# Reading the interface of a minibinder against a DUF4840 protein

Our target was a DUF4840 domain-containing protein from Chitinophaga: MRKYFLLIAAIALTFAACTKESGVGGGTNNPGDSTSTPGNGSGSNGGGKTADSVVTFTDLKFSLTPGNESYGRAFSSFKGKVYPDKEIPDTMGKYIDVFFNNFGANSMFFASANDATVDLRIPGTLTTLVRNYVPVDTFDVSAFDTIMHASTIKKLTIKTDDQSFATADLPLVVFFQNGFGKKGIIKVKALSTDYIIADVKVTY

Our starting design was a minibinder of 76 residues: QYPENHTEEEYEAALAEADEKLKPVKVSDPREAQPAVSRVLRPFFREHKEFNNYDDGVFLYNRSLERFEAQGFVPQ

Co-folded model of the target and the binder:
Amino acid sequence: MRKYFLLIAAIALTFAACTKESGVGGGTNNPGDSTSTPGNGSGSNGGGKTADSVVTFTDLKFSLTPGNESYGRAFSSFKGKVYPDKEIPDTMGKYIDVFFNNFGANSMFFASANDATVDLRIPGTLTTLVRNYVPVDTFDVSAFDTIMHASTIKKLTIKTDDQSFATADLPLVVFFQNGFGKKGIIKVKALSTDYIIADVKVTY
Amino acid sequence: QYPENHTEEEYEAALAEADEKLKPVKVSDPREAQPAVSRVLRPFFREHKEFNNYDDGVFLYNRSLERFEAQGFVPQ
Repeated sequence: MRKYFLLIAAIALTFAACTKESGVGGGTNNPGDSTSTPGNGSGSNGGGKTADSVVTFTDLKFSLTPGNESYGRAFSSFKGKVYPDKEIPDTMGKYIDVFFNNFGANSMFFASANDATVDLRIPGTLTTLVRNYVPVDTFDVSAFDTIMHASTIKKLTIKTDDQSFATADLPLVVFFQNGFGKKGIIKVKALSTDYIIADVKVTY
Repeated sequence: QYPENHTEEEYEAALAEADEKLKPVKVSDPREAQPAVSRVLRPFFREHKEFNNYDDGVFLYNRSLERFEAQGFVPQ
């Protein structure tokens, strides 16, 4: 894995993040599930806090190696977990928000768990819309940590692209809308040895 | 070095198909090569499930990118 960093450094002099990017994403499915029991102490919104809630997951690890037993590829915001390939329960397919895949450090991407390039057969998966390329003019990755309100994420239009990202592009963001209509943003922070490290913010 | 899942002829046929799909794509900025190849190969792997595995994917992507980079830029 350290050889990726050496290769990326050489390429980064000429192949830093691409400026010519495709499209925007869109989604229509509405999530019907809360993965937490939210507390609404003051009640100033009449118990409707979930309409503006953001759930944050930090330092999630996604394996570049299929079948890795320590680091998974299938993320569920409903469980807050990245499932290793062999540990995905048969009932979890519809709750997989994104599946991480790659063809090496120069072609990493998130996909819907039912995408034809996913090399696992996961029963019951729903289609997630995934935008892997988000230009800095559309959303600056530095703004990820400042997101406090679901309305910021719910306004995004997410349309699946056929894009990928490389180590030289990090840090960056990926947008998704899962099969329940729940929208999220992934901040991909780094590649370490044989996995990426990412944070995720998801709306209700 | 070709992966072991298919014959050398089969890999070269796959690379030739990718090259044909990349032929009309013109880039003047080297930074555009990776997204151009990605836009061709992600659908390619949906169409060609026989190559939908890690070793074949890495090989075909990296070799297609290398071949595109050798041909796809305007030198001046």

Let's begin with the site. The target offered the aromatic rings of F103 and F109 on its strands, along with polar and acidic loop residues such as N106, D115, T117, D162 and S164. The binder met this surface with its second helix, its third helix and the loop between them.

All the structures and binding outcomes here were computed, not measured in an experiment. Each trial made one mutation in the running best and was compared with that design.

## Trial 1: Y61->R

Y61->R, in the binder's third helix, made the modelled interaction much weaker. The tyrosine had rested against target N106 and S107, hydrogen bonding to the N106 backbone. With arginine, the binder could not be placed reliably. A flexible, charged chain was probably a poor substitute for a flat ring, and the starting design stayed.

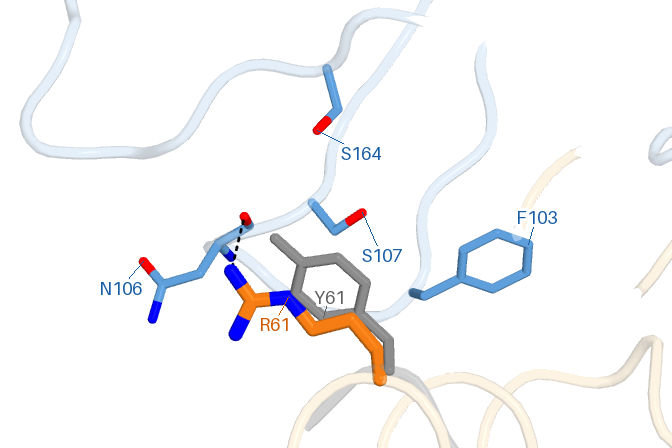
Y61->R, with the old side chain in gray, the new one in orange, and target F103, N106, S107 and S164 in blue. The close-ups each come from a single predicted structure, whose polar contacts are dashed; only those that persist from model to model count as bonds in the text.

## Trial 2: P30->A

P30->A, in the second helix, left predicted affinity about the same. Neither residue kept a steady hold on the target. The binder shifted and its R42 lost a salt bridge to target D115, at no apparent net cost. The mutation was not kept.

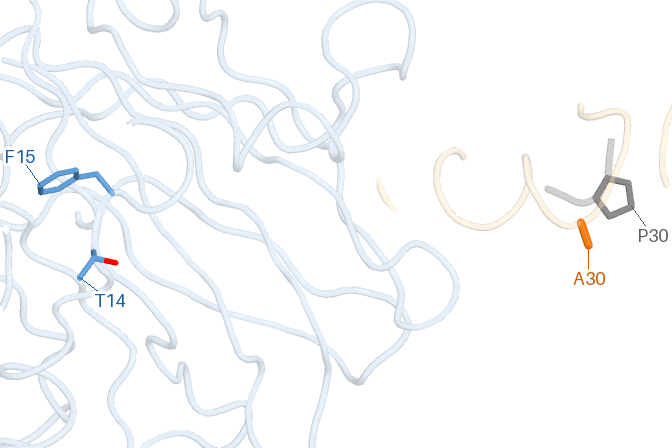
P30->A, drawn with target T14 and F15.

## Trial 3: K49->P

With K49->P, in the connecting loop, predicted affinity was higher, and this became the running best. The lysine had only grazed target A116, and the proline made no lasting contact, although binder L65 now settled against target N106. Proline restricts the backbone, so it may have helped by shaping the loop, but that is an inference.

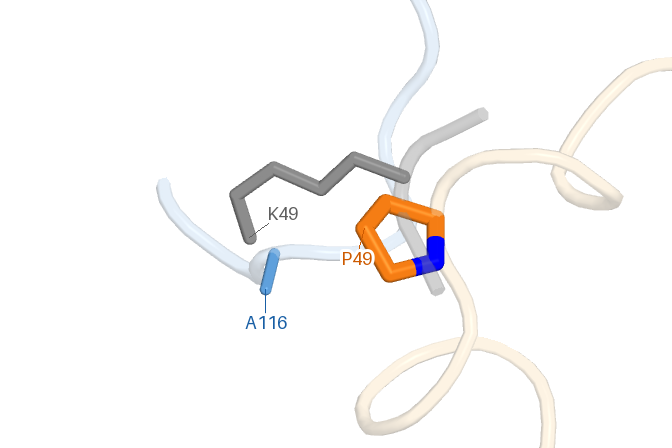
K49->P, drawn with target A116.

## Trial 4: Q34->E

The calculation strongly disfavored Q34->E, in the second helix. The glutamine had hydrogen bonded to the target's N106 backbone and to S164, while lying against N106 and A166. Glutamate kept only the packing with N106, and contacts elsewhere were reshuffled.

Notice that these side chains have nearly the same shape. Glutamine's amide can donate a hydrogen bond, whereas a charged glutamate cannot, and that likely mattered here.

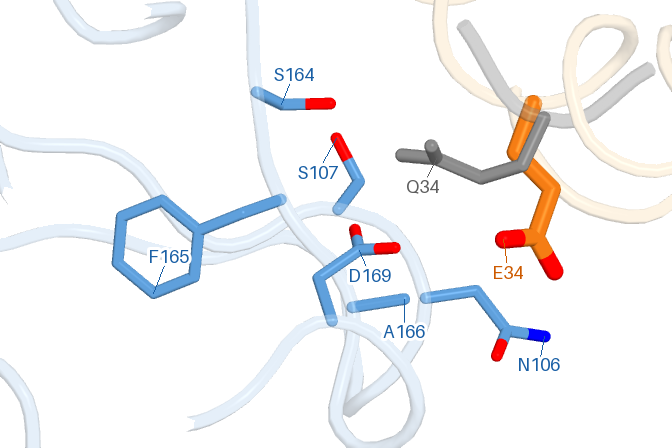
Q34->E, with target N106, S164, A166 and D169.

## Trial 5: Y54->G

Predicted affinity was far lower after Y54->G, in the third helix. The tyrosine had leaned on target N102 and F103, and the glycine variant found no convincing way to dock. Glycine removes the whole side chain and tends to loosen helices, so either effect could have contributed.

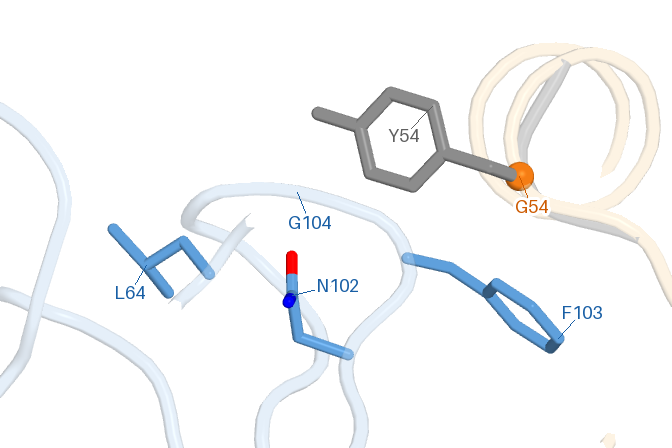
Y54->G, laid onto the earlier design's pose, with target N102, F103 and G104.

## Trial 6: L65->N

L65->N, farther along that helix, greatly weakened the modelled interaction. The leucine had been in contact with target N106, and with asparagine the binder's placement became uncertain. Even a polar target residue offers a surface to pack against, and leucine's hydrocarbon seemed better suited to this one.

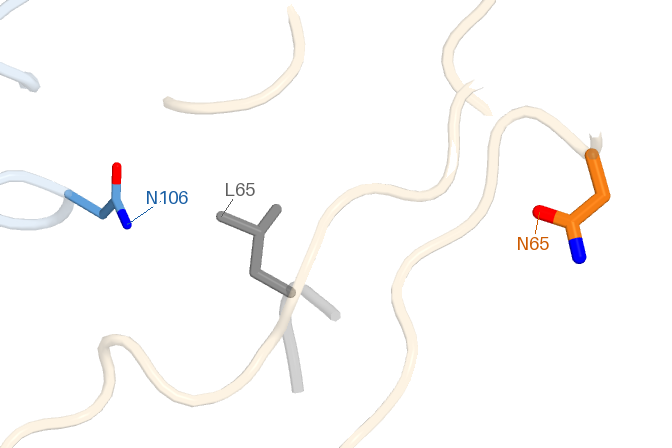
L65->N, overlaid on the earlier design's pose, with target N106.

## Trial 7: N52->Y

Back in the loop, N52->Y was heavily disfavored by the calculation. The asparagine had nestled against target T117 and hydrogen bonded to its backbone. Tyrosine gave no dependable complex to inspect, but a bulky ring would plausibly struggle to reproduce such a short polar contact.

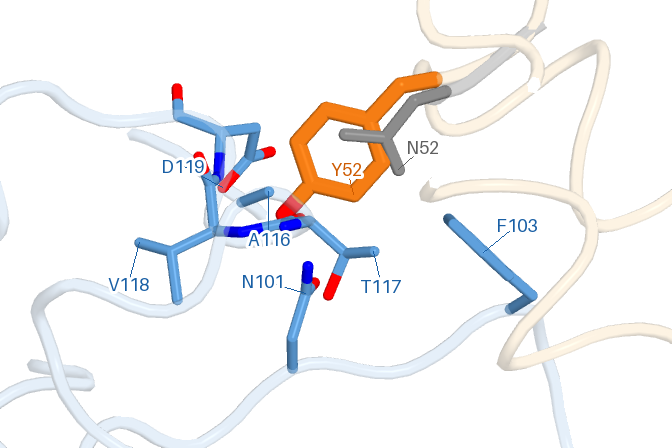
N52->Y, laid onto the earlier design's pose, with target F103, A116 and T117.

## Trial 8: Y54->H

Y54->H lowered predicted affinity. Where tyrosine had packed against target N102 and F103, histidine touched target P66 and hydrogen bonded to the N102 backbone. Meanwhile, binder Q34 lost its hydrogen bonds to target N106 and S164. The penalty was milder than with glycine, which suggested that a smaller ring could do part of the tyrosine's job.

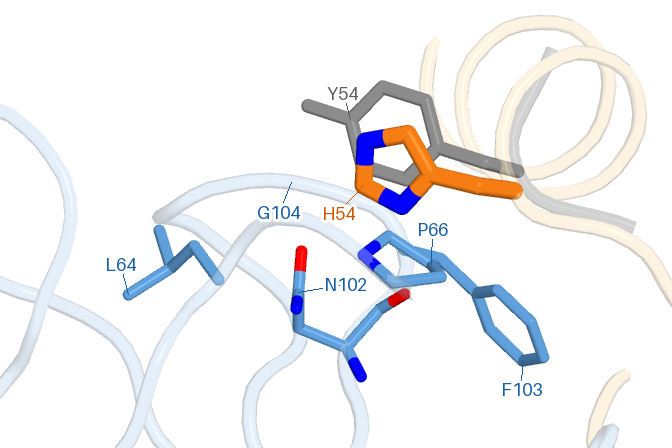
Y54->H, with target P66, N102 and F103.

## Trial 9: N53->V

The modelled interaction became far weaker with the loop mutation N53->V. Asparagine had only brushed target F103, while valine pressed against both F103 and T117. But the binder moved, and its Q34 and N52 lost their hydrogen bonds to the target backbone at N106 and T117, respectively. The new hydrophobic contact may have drawn the binder out of register.

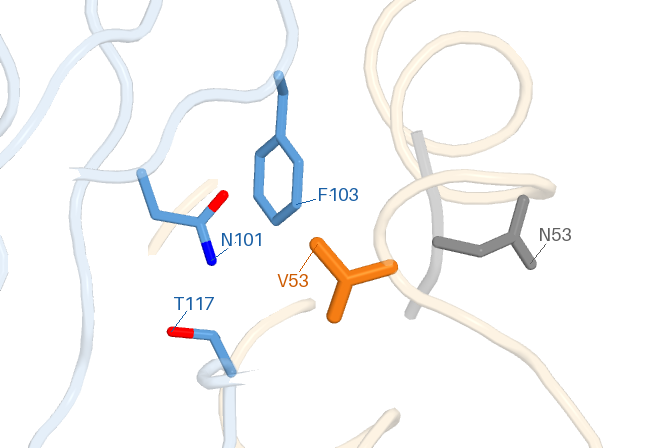
N53->V, with target N101, F103 and T117.

## Trial 10: Q34->W

Q34->W brought a large drop in predicted affinity. For all its size, tryptophan merely skimmed target N106, S164, F165 and A166, and the glutamine's hydrogen bonds were gone. Binder L65 also came away from target N106. Together with the glutamate result, this pointed to a need for the amide's particular hydrogen bonding.

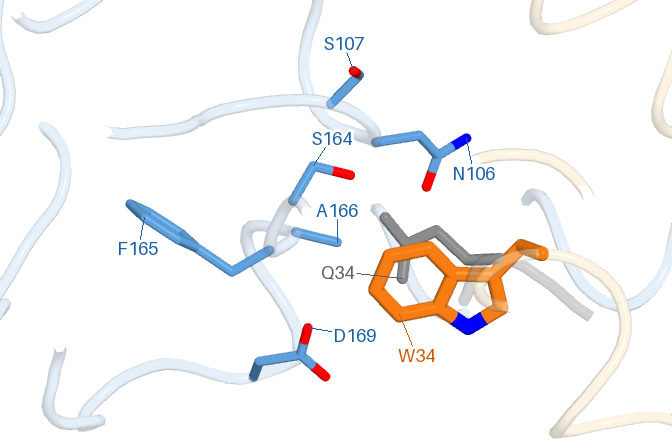
Q34->W, with target N106, S164, F165 and A166.

## Trial 11: R42->T

R42->T, in the second helix, left the modelled interaction much weaker. The arginine had stretched along target F109, D162 and Q163, hydrogen bonding to the Q163 backbone. No trustworthy arrangement emerged for threonine, which presumably lacked both the reach and the positive charge for this acidic patch.

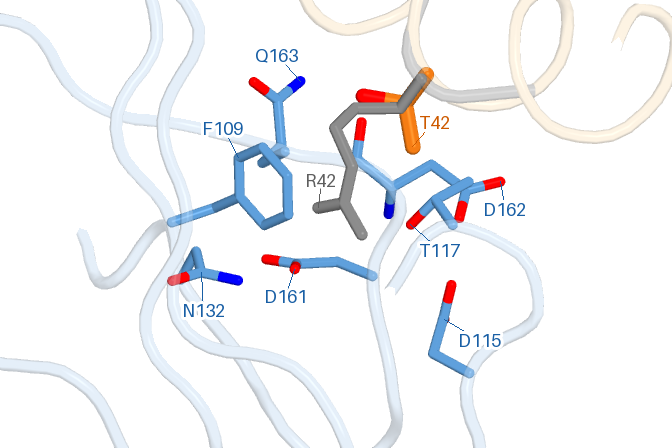
R42->T, overlaid on the earlier design's pose, with target F109, D115, D162 and Q163.

## Trial 12: V58->W

In the third helix, V58->W was strongly disfavored by the calculation. Valine had sat against target F103, and with tryptophan the binder had no well-defined position. The likeliest reading is that a space suited to a compact side chain could not take a large double ring.

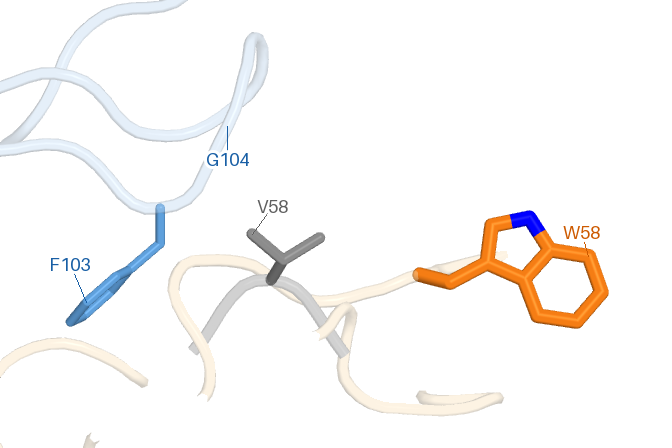
V58->W, laid onto the earlier design's pose, with target F103 and G104.

## Trial 13: N52->H

N52->H gave far lower predicted affinity. Asparagine had held the backbone of target T117, whereas the histidine variant could not be docked with confidence. Histidine can also form hydrogen bonds, so polarity alone was apparently not enough without a matching size and geometry.

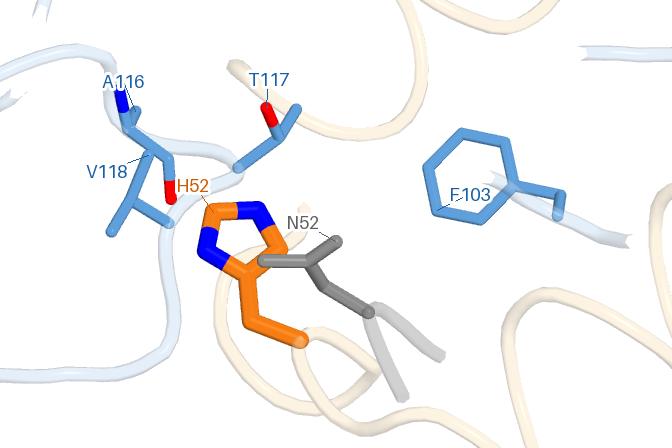
N52->H, with target F103, A116, T117 and V118.

## Trial 14: N52->W

With N52->W, the modelled interaction weakened sharply. The small amide against target T117 gave way to the largest side chain of all, and again no reliable complex appeared. Tyrosine, histidine and tryptophan together suggested that rings fitted poorly at this loop position.

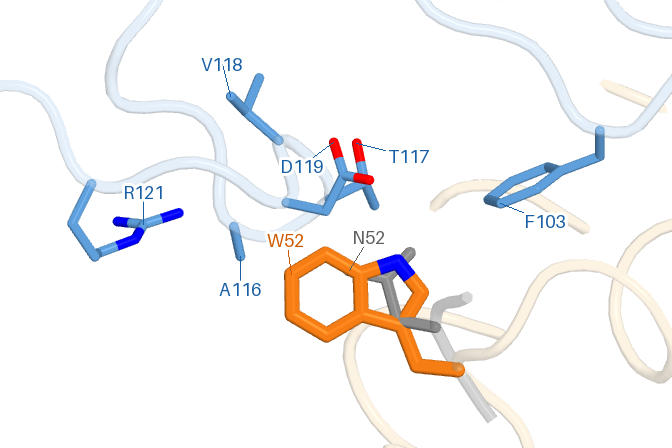
N52->W, with target A116, T117, D119 and R121.

## Trial 15: E32->D

The calculation disfavored E32->D, in the second helix. Neither acid contacted the target consistently, so direct contacts did not explain the result. Elsewhere, binder Q34 lost its hydrogen bond to target S164 and its packing with A166, and binder N52 lost its bond to the target's T117 backbone. Aspartate suits helices less well than glutamate, which might have disturbed the interface indirectly.

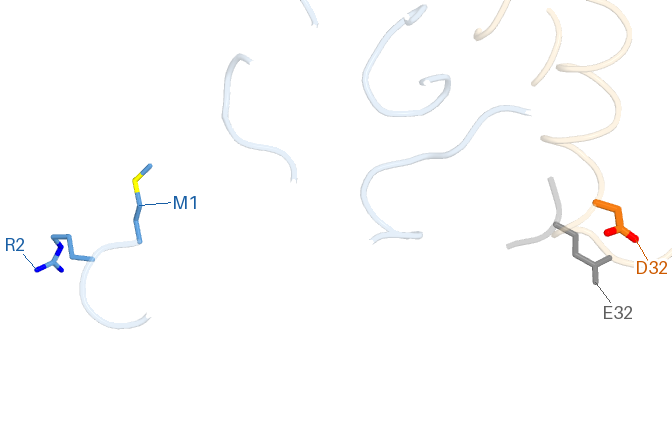
E32->D, drawn with target M1 and R2.

## Trial 16: N52->Q

Predicted affinity fell steeply with N52->Q. Glutamine carried the same amide one carbon farther out, and both its packing and its backbone hydrogen bond moved from target T117 to A116. Binder Q34 also lost its hydrogen bonds to target N106 and S164. Every replacement tried at this position was larger than asparagine, so size looked like the common problem.

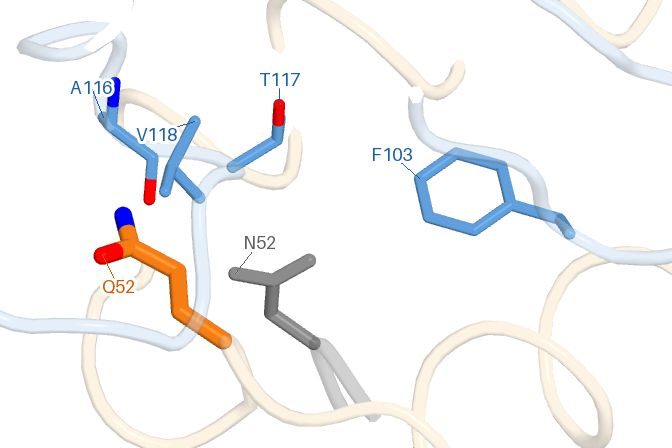
N52->Q, with target F103, A116 and T117.

## Trial 17: Y61->F

Y61->F made the modelled interaction much stronger, and it joined K49->P in the running best. Just before this change, the tyrosine had lain against target F103 and S107 and hydrogen bonded to S107. Phenylalanine gave up that bond and rested on target N106 and S107.

Recall that arginine had fared badly here. The ring seemed to be the useful part, and the hydroxyl's hydrogen bond may not have repaid the cost of taking it out of water.

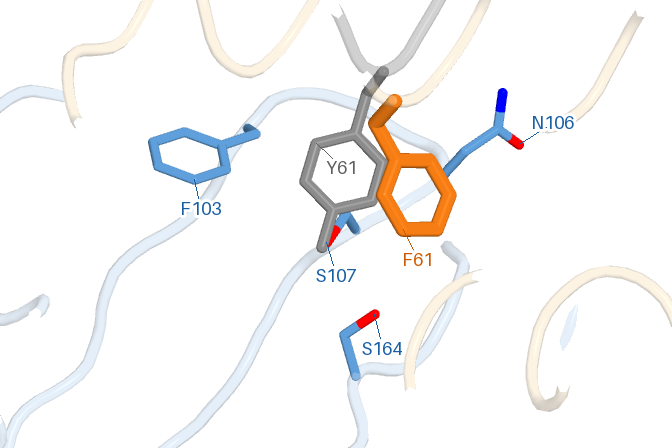
Y61->F, with target F103, N106 and S107.

## Trial 18: N53->M

N53->M sent predicted affinity far lower, and it was not kept. Asparagine had hardly reached target F103, while methionine spread across target N102, F103, F109 and T117. The binder shifted and picked up other contacts, but its Q34 lost its hydrogen bonds to target N106 and S164. As with valine, extra hydrophobic packing here appeared to come at the expense of the overall fit.

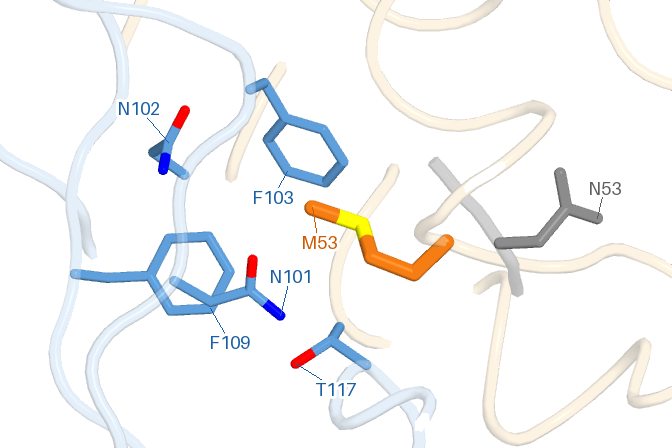
N53->M, with the old binder laid onto the new pose, and target N102, F103, F109 and T117.

## What the target wanted from a binder

The best design overall carried K49->P/Y61->F, with a confidently modelled interface and far higher predicted affinity than the start.

Here is its sequence: QYPENHTEEEYEAALAEADEKLKPVKVSDPREAQPAVSRVLRPFFREHPEFNNYDDGVFLFNRSLERFEAQGFVPQ

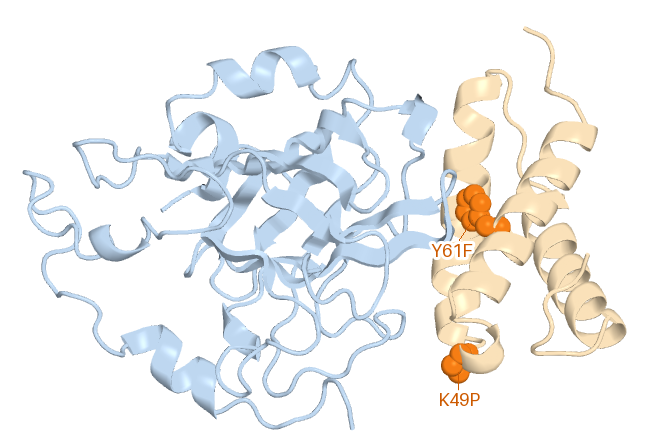
The whole final complex, with the target in pale blue, the binder in pale orange, and the side chains changed by K49->P/Y61->F as orange spheres.

So what should you take away? On the binder's second helix, the predictions favored long polar side chains. Binder Q34 hydrogen bonded to target N106 and S164, and neither an acid nor a large ring could stand in for it. Binder R42 reached target F109, D162 and Q163 and formed a salt bridge with D115. Binder R46 paired with target D115 and D162, though no trial tested its contribution.

On the third helix, the predictions favored hydrophobic side chains of a fitting size. Binder Y54 and the compact V58 lay against target F103, while binder F61 and L65 covered target N106. At position 61, a plain phenyl ring did best of the residues tried.

In the connecting loop, they favored proline at 49, asparagine at 52 against the target's T117 backbone, and asparagine at 53. They argued against larger residues at 52 and hydrophobic ones at 53. Those hydrophobic variants gained local contacts while binder Q34 lost its hydrogen bond to the target's N106 backbone, so whenever you add a contact against this target, check what happened to the rest of the interface.